# Substitutions in a nanobody designed against a Burkholderiaceae plasmid stabilization protein

Target, the plasmid stabilization protein: MALDVTWSQEALDDLKRLYDFLVLNNPAAATQSTIDLIDGVDFVVDNPGLAVKLPQFAPVDIRRAFVSRYEIRFAFNLSDDQIDVVRIFSQREDR

Starting nanobody: EVQLVESGGGVVQPGGSLRLSCVASRITSSINFMAWYRQTPGNQRDWLATILGEDRKGYADSVKGRFTVSRDNAKNTVYLQMNSLRPEDTALYYCRDLLSYYWGQGTLVTVSS

In silico complex, binder last:
């Protein structure tokens, strides 16, 4: 059973920002690291128990999971069988 | 649901050029995050090139300088321009929509003298 995944504009902008940072540090690996992150999101969507609810955002069902060195925040809309990727941060990134 | 259709494969001599197309159907009007891969029999798919948005492009070392990825949003199409082709470029070529996790069925490229 798979939930549909969508990506908010903010999450797409986060991906682009993280790609740009990676390319400065290791251009050869930047694309593969970004693809691995995107694939890890799919793994979390297939295993939604990996995402932990963030109660400070109630009543909006925001959950987080970690993929590699990144924190991914999701908005769960289970009545529509949908999970939105809303933000992506590095684990030590200032917010 | 997304469907991706690759085309443009064929037989070409070493040093030749081909342009592959990947047309997306039943997707939004823009293709933001797309990648090209290739596969030889008995091997995993190898990543070749990625386009992220309008101006972010990445290439595997084996094709850098010879292959160019581009996008035409009006046609929901991503292209792979392949120049200076070598026999080791012979493979089944796939496009992939990274954010929806869909793959095309592939188009065969054969480079032989």
């Amino acid at each position: 059973m798979a939930l549909d995944v969508t990506w908010s504009q903010e999450a797409l902008d986060d991906l682009k920002r993280l790609y740009d940072f990676l390319v400065l540090n290791n251009p050869a690996a930047a694309t593969q690291s970004t693809i691995d992150l995107i694939d890890g999101v799919d793994f979390v969507v297939d295993n939604p128990g990996l995402a932990v609810k963030l109660p400070q955002f109630a009543p909006v069902d925001i959950r987080r999971a970690f993929v590699s060195r990144y924190e991914i925040r999701f908005a769960f809309n289970l009545s529509d069988d949908q999970i939105d990727v809303v933000r992506i941060f590095s684990q030590r990134e200032d917010r | 649901e997304v469907q991706l259709v690759e085309s443009g494969g064929g037989v070409v001599q070493p040093g030749g050029s081909l342009r592959l197309s990947c047309v997306a159907s039943r997707i939004t009007s823009s293709i933001n995050f797309m990648a090209w891969y290739r596969q030889t029999p008995g091997n995993q798919r190898d990543w070749l090139a990625t386009i992220l948005g309008e101006d972010r492009k990445g290439y595997a070392d084996s094709v850098k300088g010879r292959f160019t990825v581009s996008r035409d949003n009006a046609k929901n199409t991503v292209y792979l321009q392949m120049n200076s082709l070598r026999p080791e470029d012979t493979a089944l070529y796939y496009c992939r929509d990274l954010l929806s996790y869909y793959w095309g069925q592939g188009t065969l490229v054969t480079v032989s003298s």

The site combined a target strand, Val5 to Trp7, with two helical stretches, Leu12 to Asp20 and Thr31 to Asp42, offering hydrophobic patches bordered by charges. The nanobody's CDR1 and CDR2 lay against the first stretch, CDR2 and framework Trp47 touched the second, and CDR3 bridged the second stretch and the strand.

Everything said here about structures and binding comes from computational prediction, not measurement. Numbering is sequential along each chain rather than by an antibody scheme, and all substitutions are in the nanobody.

## Arginine 56 to isoleucine, leucine 98 to aspartate, leucine 99 to tryptophan and tyrosine 101 to phenylalanine

This mutant was predicted to bind far worse than the starting design and had no reliable pose. It gave up the CDR2 salt bridge from Arg56 to target Asp20 and the hydroxyl of Tyr101, which had hydrogen-bonded to the target Ile38 backbone. It also put a charge where Leu98 had met target Ile35 and Ile38, and a bulky ring where Leu99 had met target Trp7. Any of these could have contributed.

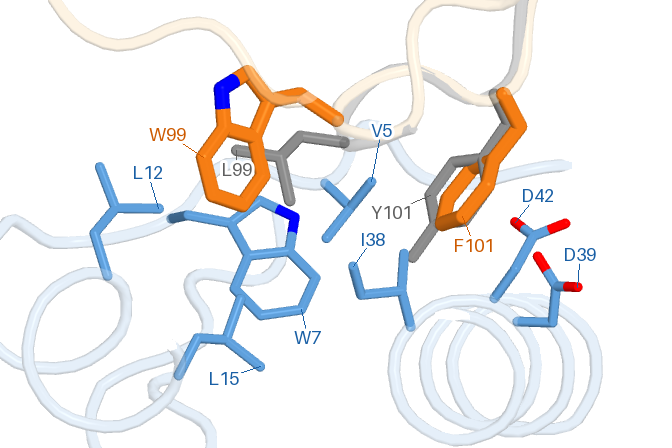
Tyrosine 101 to phenylalanine and leucine 99 to tryptophan, overlaid on the earlier pose near target Val5, Trp7 and Ile38, with old side chains gray, new ones orange and target residues blue. Throughout, dashed lines are the polar contacts of just the one model drawn; the description keeps to bonds found in a majority of the models.

## Phenylalanine 33 to tyrosine, leucine 52 to isoleucine, arginine 96 to glutamine and leucine 98 to tryptophan

Together these were predicted to destabilize the complex severely, leaving its geometry uncertain. Phe33 in CDR1 had rested on target Leu15 and Lys16, and Leu52 in CDR2 on target Tyr19 and Thr34. In CDR3, glutamine could not reproduce the salt bridge from Arg96 to target Asp39, and tryptophan may have crowded the target isoleucines, but the effects were inseparable.

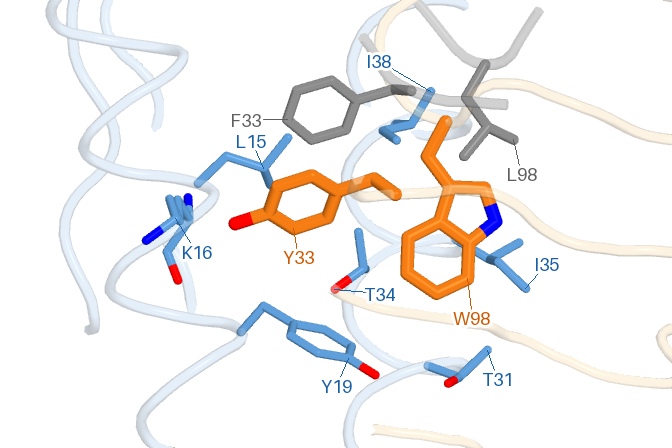
Leucine 98 to tryptophan and phenylalanine 33 to tyrosine, with target Leu15, Lys16, Ile35 and Ile38.

## Serine 30 to asparagine, phenylalanine 33 to tyrosine, arginine 56 to glutamate and tyrosine 101 to serine

The combination was predicted to impair binding, and no dependable pose emerged. Ser30 in CDR1 had made no steady contact, whereas the other three had. Reversing the charge facing target Asp20 was one plausible cost, and removing the Tyr101 ring from target Val5, Ile38 and Asp42 was another.

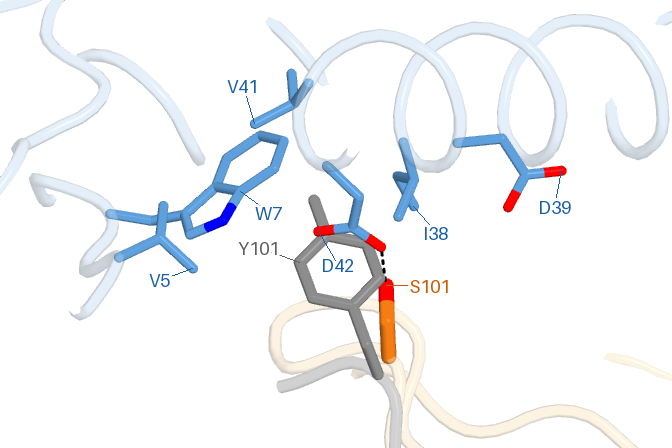
Tyrosine 101 to serine, with target Val5, Ile38 and Asp42.

## Lysine 57 to leucine

Leucine at this CDR2 position was predicted to improve binding, and the mutant became the running best. Old and new residues alike only grazed target Tyr19, so the contacts did not explain the gain. Elsewhere, Phe33 left target Leu15 and Leu99 left target Ile38, and both now lay against target Leu12.

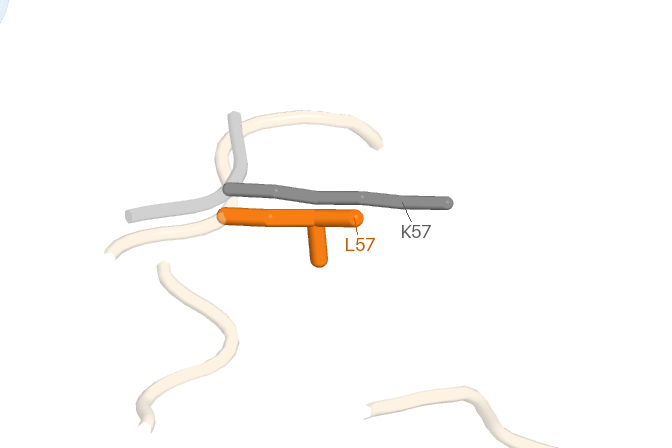
Lysine 57 to leucine, with no target residue near enough to draw.

## Tyrosine 101 to serine

On its own, serine was predicted to diminish binding sharply relative to the running best. Tyr101 had covered target Val5, Ile38 and Asp42 and hydrogen-bonded to the backbone of the latter two. The mutant could not be placed with confidence, suggesting that this arrangement relied on the long aromatic side chain.

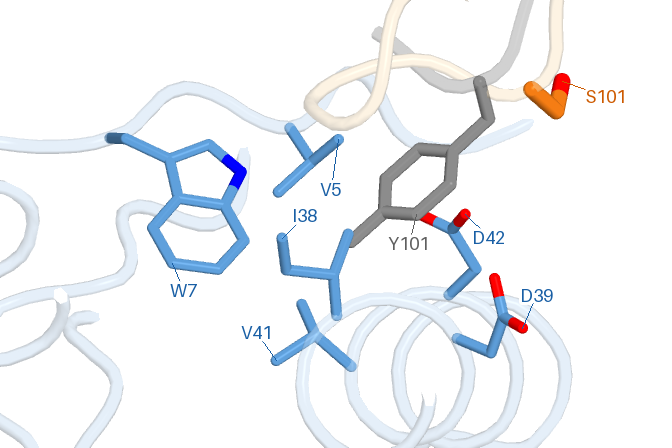
Tyrosine 101 to serine, beside target Val5, Trp7, Ile38 and Asp42.

## Leucine 99 to proline

The proline mutant was predicted to bind much worse, with no well-defined pose. Leu99 had nestled against target Trp7 and Leu12 while its backbone hydrogen-bonded to Trp7. Proline restricts the backbone and lacks an amide hydrogen, which CDR3 may not have accommodated in this setting.

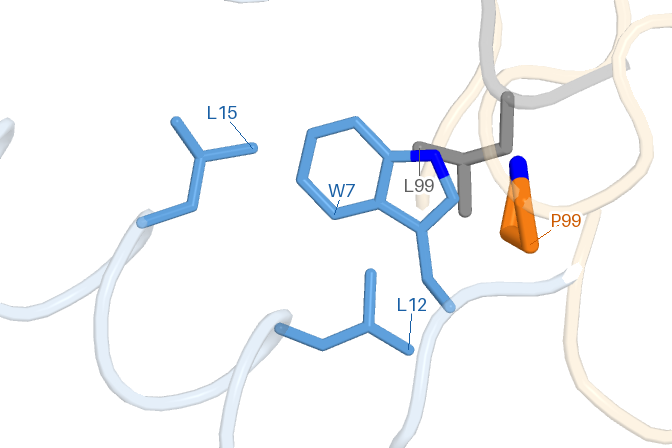
Leucine 99 to proline, with target Trp7, Leu12 and Leu15.

## Serine 30 to asparagine, asparagine 32 to glutamate, phenylalanine 33 to tyrosine and tyrosine 101 to glycine

These substitutions were predicted to destabilize the complex greatly, and its structure was left in doubt. Neither Ser30 nor Asn32 had touched the target consistently. Suspicion therefore fell on the hydroxyl added near target Leu12 at position 33 and on the deleted Tyr101 side chain.

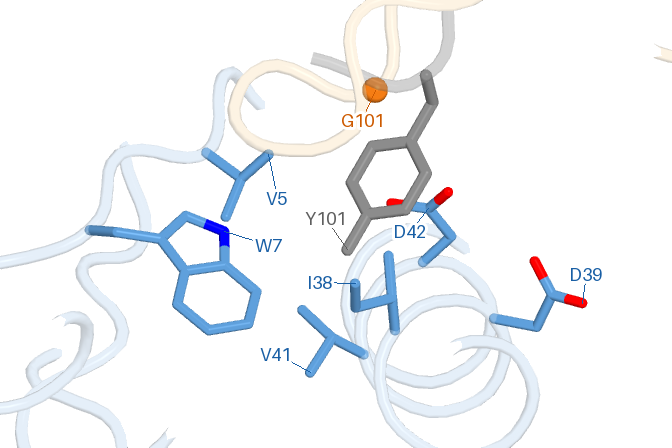
Tyrosine 101 to glycine, with target Val5, Ile38 and Asp42.

## Leucine 98 to isoleucine

Swapping leucine for its isomer was predicted to impair binding severely and yielded no trustworthy pose. Leu98 had fitted against target Ile35 and Ile38. Isoleucine is similarly hydrophobic but branches closer to the backbone, so the likely problem was its shape in this arrangement.

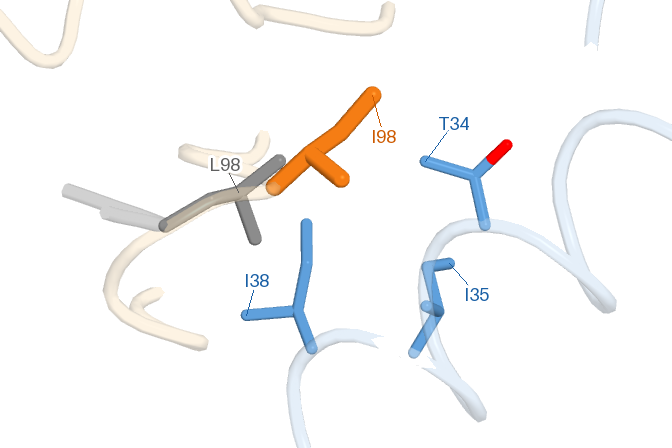
Leucine 98 to isoleucine, with target Thr34, Ile35 and Ile38.

## Phenylalanine 33 to serine

With serine here, the nanobody was predicted to bind far worse and did not settle convincingly on the target. The small polar side chain presumably gave up the ring's contact with target Leu12 without offering a replacement.

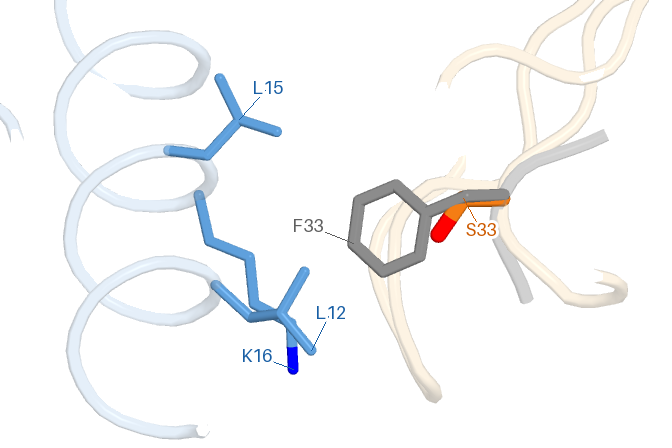
Phenylalanine 33 to serine, with target Leu12, Leu15 and Lys16.

## Tyrosine 101 to glycine

Glycine alone was predicted to diminish binding greatly, again without a reliable pose. Like serine, it could not span target Val5, Ile38 and Asp42, reinforcing the inference that the running best needed the tyrosine's reach.

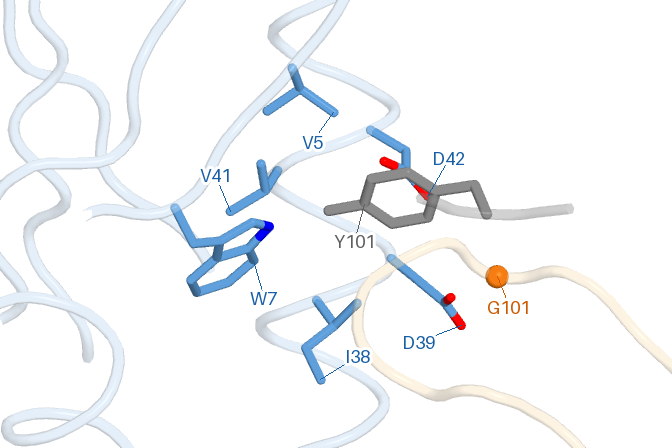
Tyrosine 101 to glycine, beside target Val5, Trp7, Ile38 and Asp42.

## Phenylalanine 33 to glutamine

Glutamine was predicted to destabilize the complex strongly, leaving the binding mode unresolved. Although longer than serine, it too is neutral and polar, and probably made a poor partner for target Leu12.

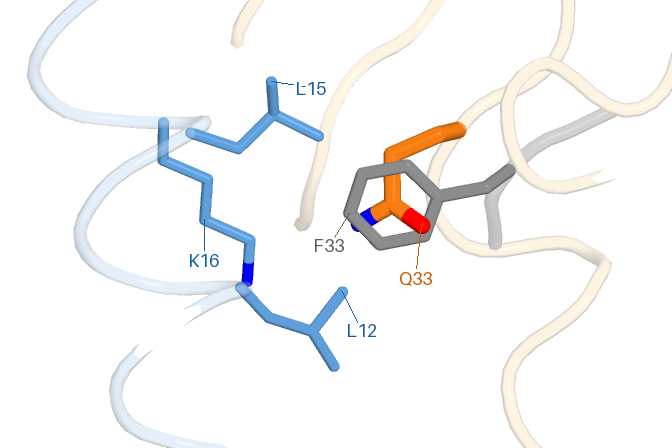
Phenylalanine 33 to glutamine, with target Leu12, Leu15 and Lys16.

## Phenylalanine 33 to aspartate, threonine 50 to valine, leucine 98 to isoleucine and leucine 99 to proline

This mutant was predicted to boost binding and became the running best, retaining Leu57. The pose shifted. Asp33 traded the contact with target Leu12 for a salt bridge to target Lys16, which neither serine nor glutamine could have formed. Val50 in CDR2 lost the threonine's contact with target Thr31 and only brushed target Ile35 and Ile38. Ile98 lay against target Trp7 and Ile38, while Pro99 touched target Leu12 and made a main-chain hydrogen bond with the Trp7 backbone.

Elsewhere, framework Tyr37 gained a hydrogen bond to target Asp39 as Arg96 lost its salt bridge there. Leu52 moved from target Tyr19 and Thr34 to Leu15 and Lys16. Ile98 and Pro99 had each been strongly unfavorable alone, so their value apparently depended on the accompanying changes, and no single substitution could be credited.

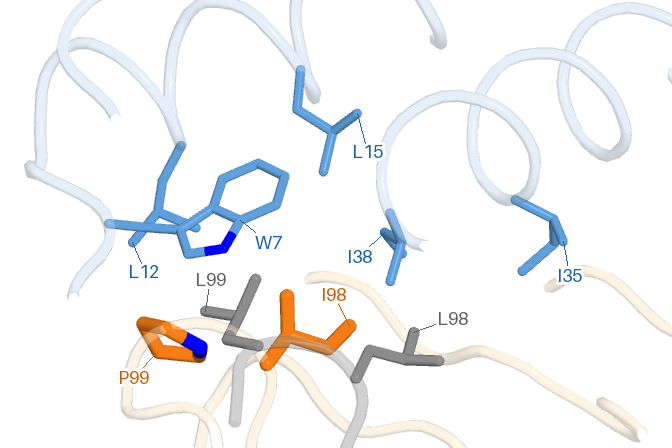
Leucine 99 to proline and leucine 98 to isoleucine, with target Trp7, Leu12, Ile35 and Ile38.

## Serine 100 to threonine

Threonine was predicted to leave binding essentially unchanged and was not kept. Either residue at this CDR3 position made only glancing contact with target Val5, so the added methyl apparently offered little. The hydrogen bond from Tyr37 to target Asp39 disappeared without evident cost.

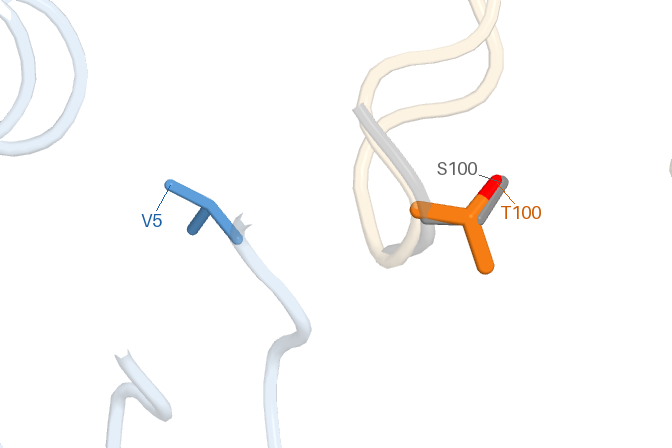
Serine 100 to threonine, with target Val5.

## Aspartate 33 to phenylalanine, arginine 56 to glutamate, isoleucine 98 to leucine and tyrosine 101 to serine

This set was predicted to bind far worse than the running best. Phe33 returned to target Leu12, surrendering the salt bridge to target Lys16. Glu56 took over that lysine and still touched target Tyr19, but sat close to the like-charged target Asp20. Leu98 kept target Ile38 but lost Trp7, and Ser101 touched only target Val5.

Leu52 slid back to target Tyr19 and Thr34, and Leu57 lost a backbone hydrogen bond it had been making to that tyrosine. Charge repulsion and a partial return to the old contacts were both plausible causes.

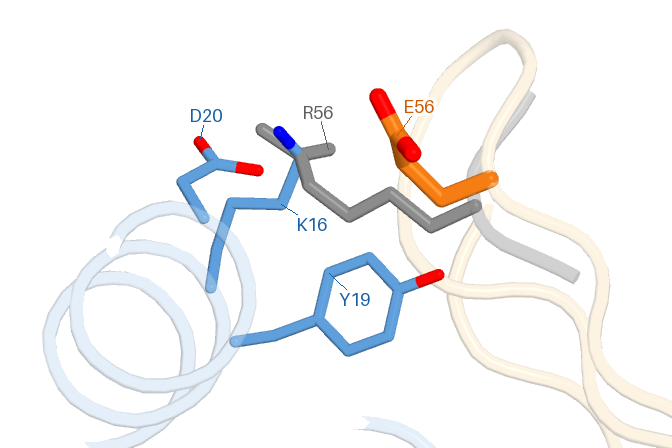
Arginine 56 to glutamate, with target Lys16, Tyr19 and Asp20.

## Tyrosine 101 to serine, in the Asp33 background

This time the lone serine was predicted to stabilize the complex greatly, and the mutant became the running best. In the shifted pose, Tyr101 had touched target Val5 and Asp42 but no longer made its hydrogen bonds. Ser101 kept the Val5 contact and added a hydrogen bond to that residue's backbone. A short hydroxyl-bearing side chain seemingly suited CDR3's new position against the strand. The result also suggested that the preceding mutant had suffered from its other substitutions.

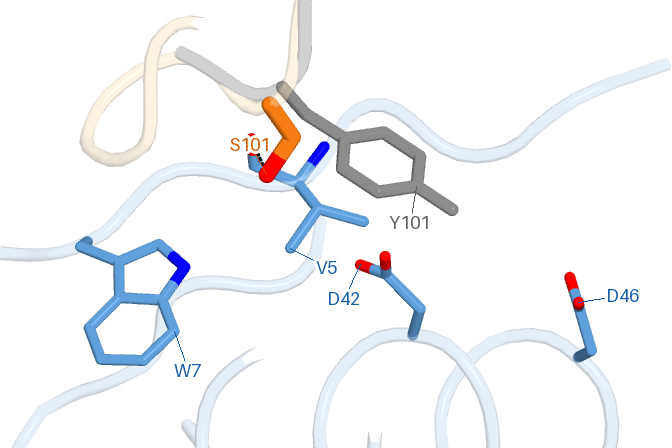
Tyrosine 101 to serine, with target Val5, Trp7 and Asp42.

## Arginine 96 to asparagine

Asparagine was predicted to impair binding severely and gave no credible pose. Arg96 had by now formed a salt bridge with target Asp42, and a short, neutral amide presumably lacked both the reach and the charge to replace it.

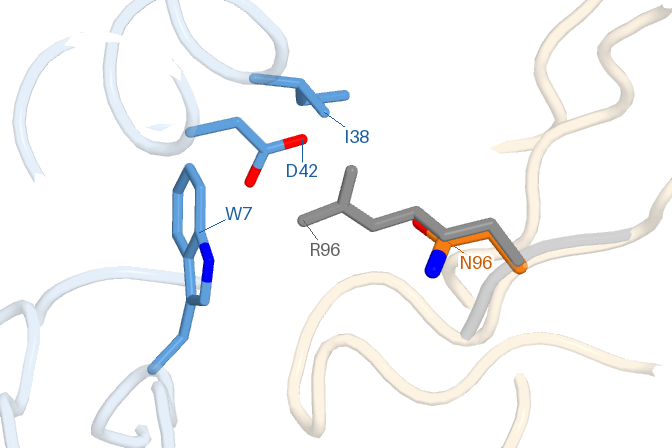
Arginine 96 to asparagine, overlaid on the earlier pose, with target Trp7, Ile38 and Asp42.

## The best design and what the target wants

The best design carried Asp33, Val50, Leu57, Ile98, Pro99 and Ser101. It was predicted to bind far better than the starting nanobody, through a confidently modelled interface.

Final nanobody: EVQLVESGGGVVQPGGSLRLSCVASRITSSINDMAWYRQTPGNQRDWLAVILGEDRLGYADSVKGRFTVSRDNAKNTVYLQMNSLRPEDTALYYCRDIPSSYWGQGTLVTVSS

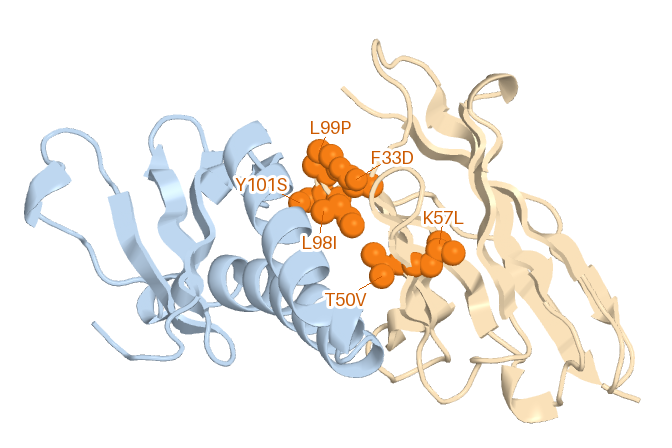
The whole final complex, with the target pale blue, the nanobody pale orange and side chains that differ from the start as orange spheres.

The predictions favored a CDR3 hydrogen-bonded to the target strand. Compact hydrophobic residues, Ile98 and Pro99, covered target Trp7, Leu12 and Ile38 and bonded to Trp7 through their backbones, while the small, polar Ser101 engaged target Val5. Along the helices, hydrophobic side chains met the target: Trp47 at Thr31 and Ile35, Val50 at Thr34, and Leu52 at Leu15 and Lys16. Leucine was preferred to lysine at 57, and Tyr37 supplied a hydrogen bond to target Asp39.

Complementary charges completed the modelled interface, with Asp33 facing target Lys16, Arg56 facing target Asp20, and Arg96 facing target Asp42. The predictions argued against losing the charge at 96 and, less directly, against an acid at 56. In the original pose they also disfavored neutral polar residues at 33 and small ones at 101. Above all, they favored keeping the substitutions together, since Ile98, Pro99 and Ser101 were each predicted to impair binding when introduced singly into the earlier arrangement.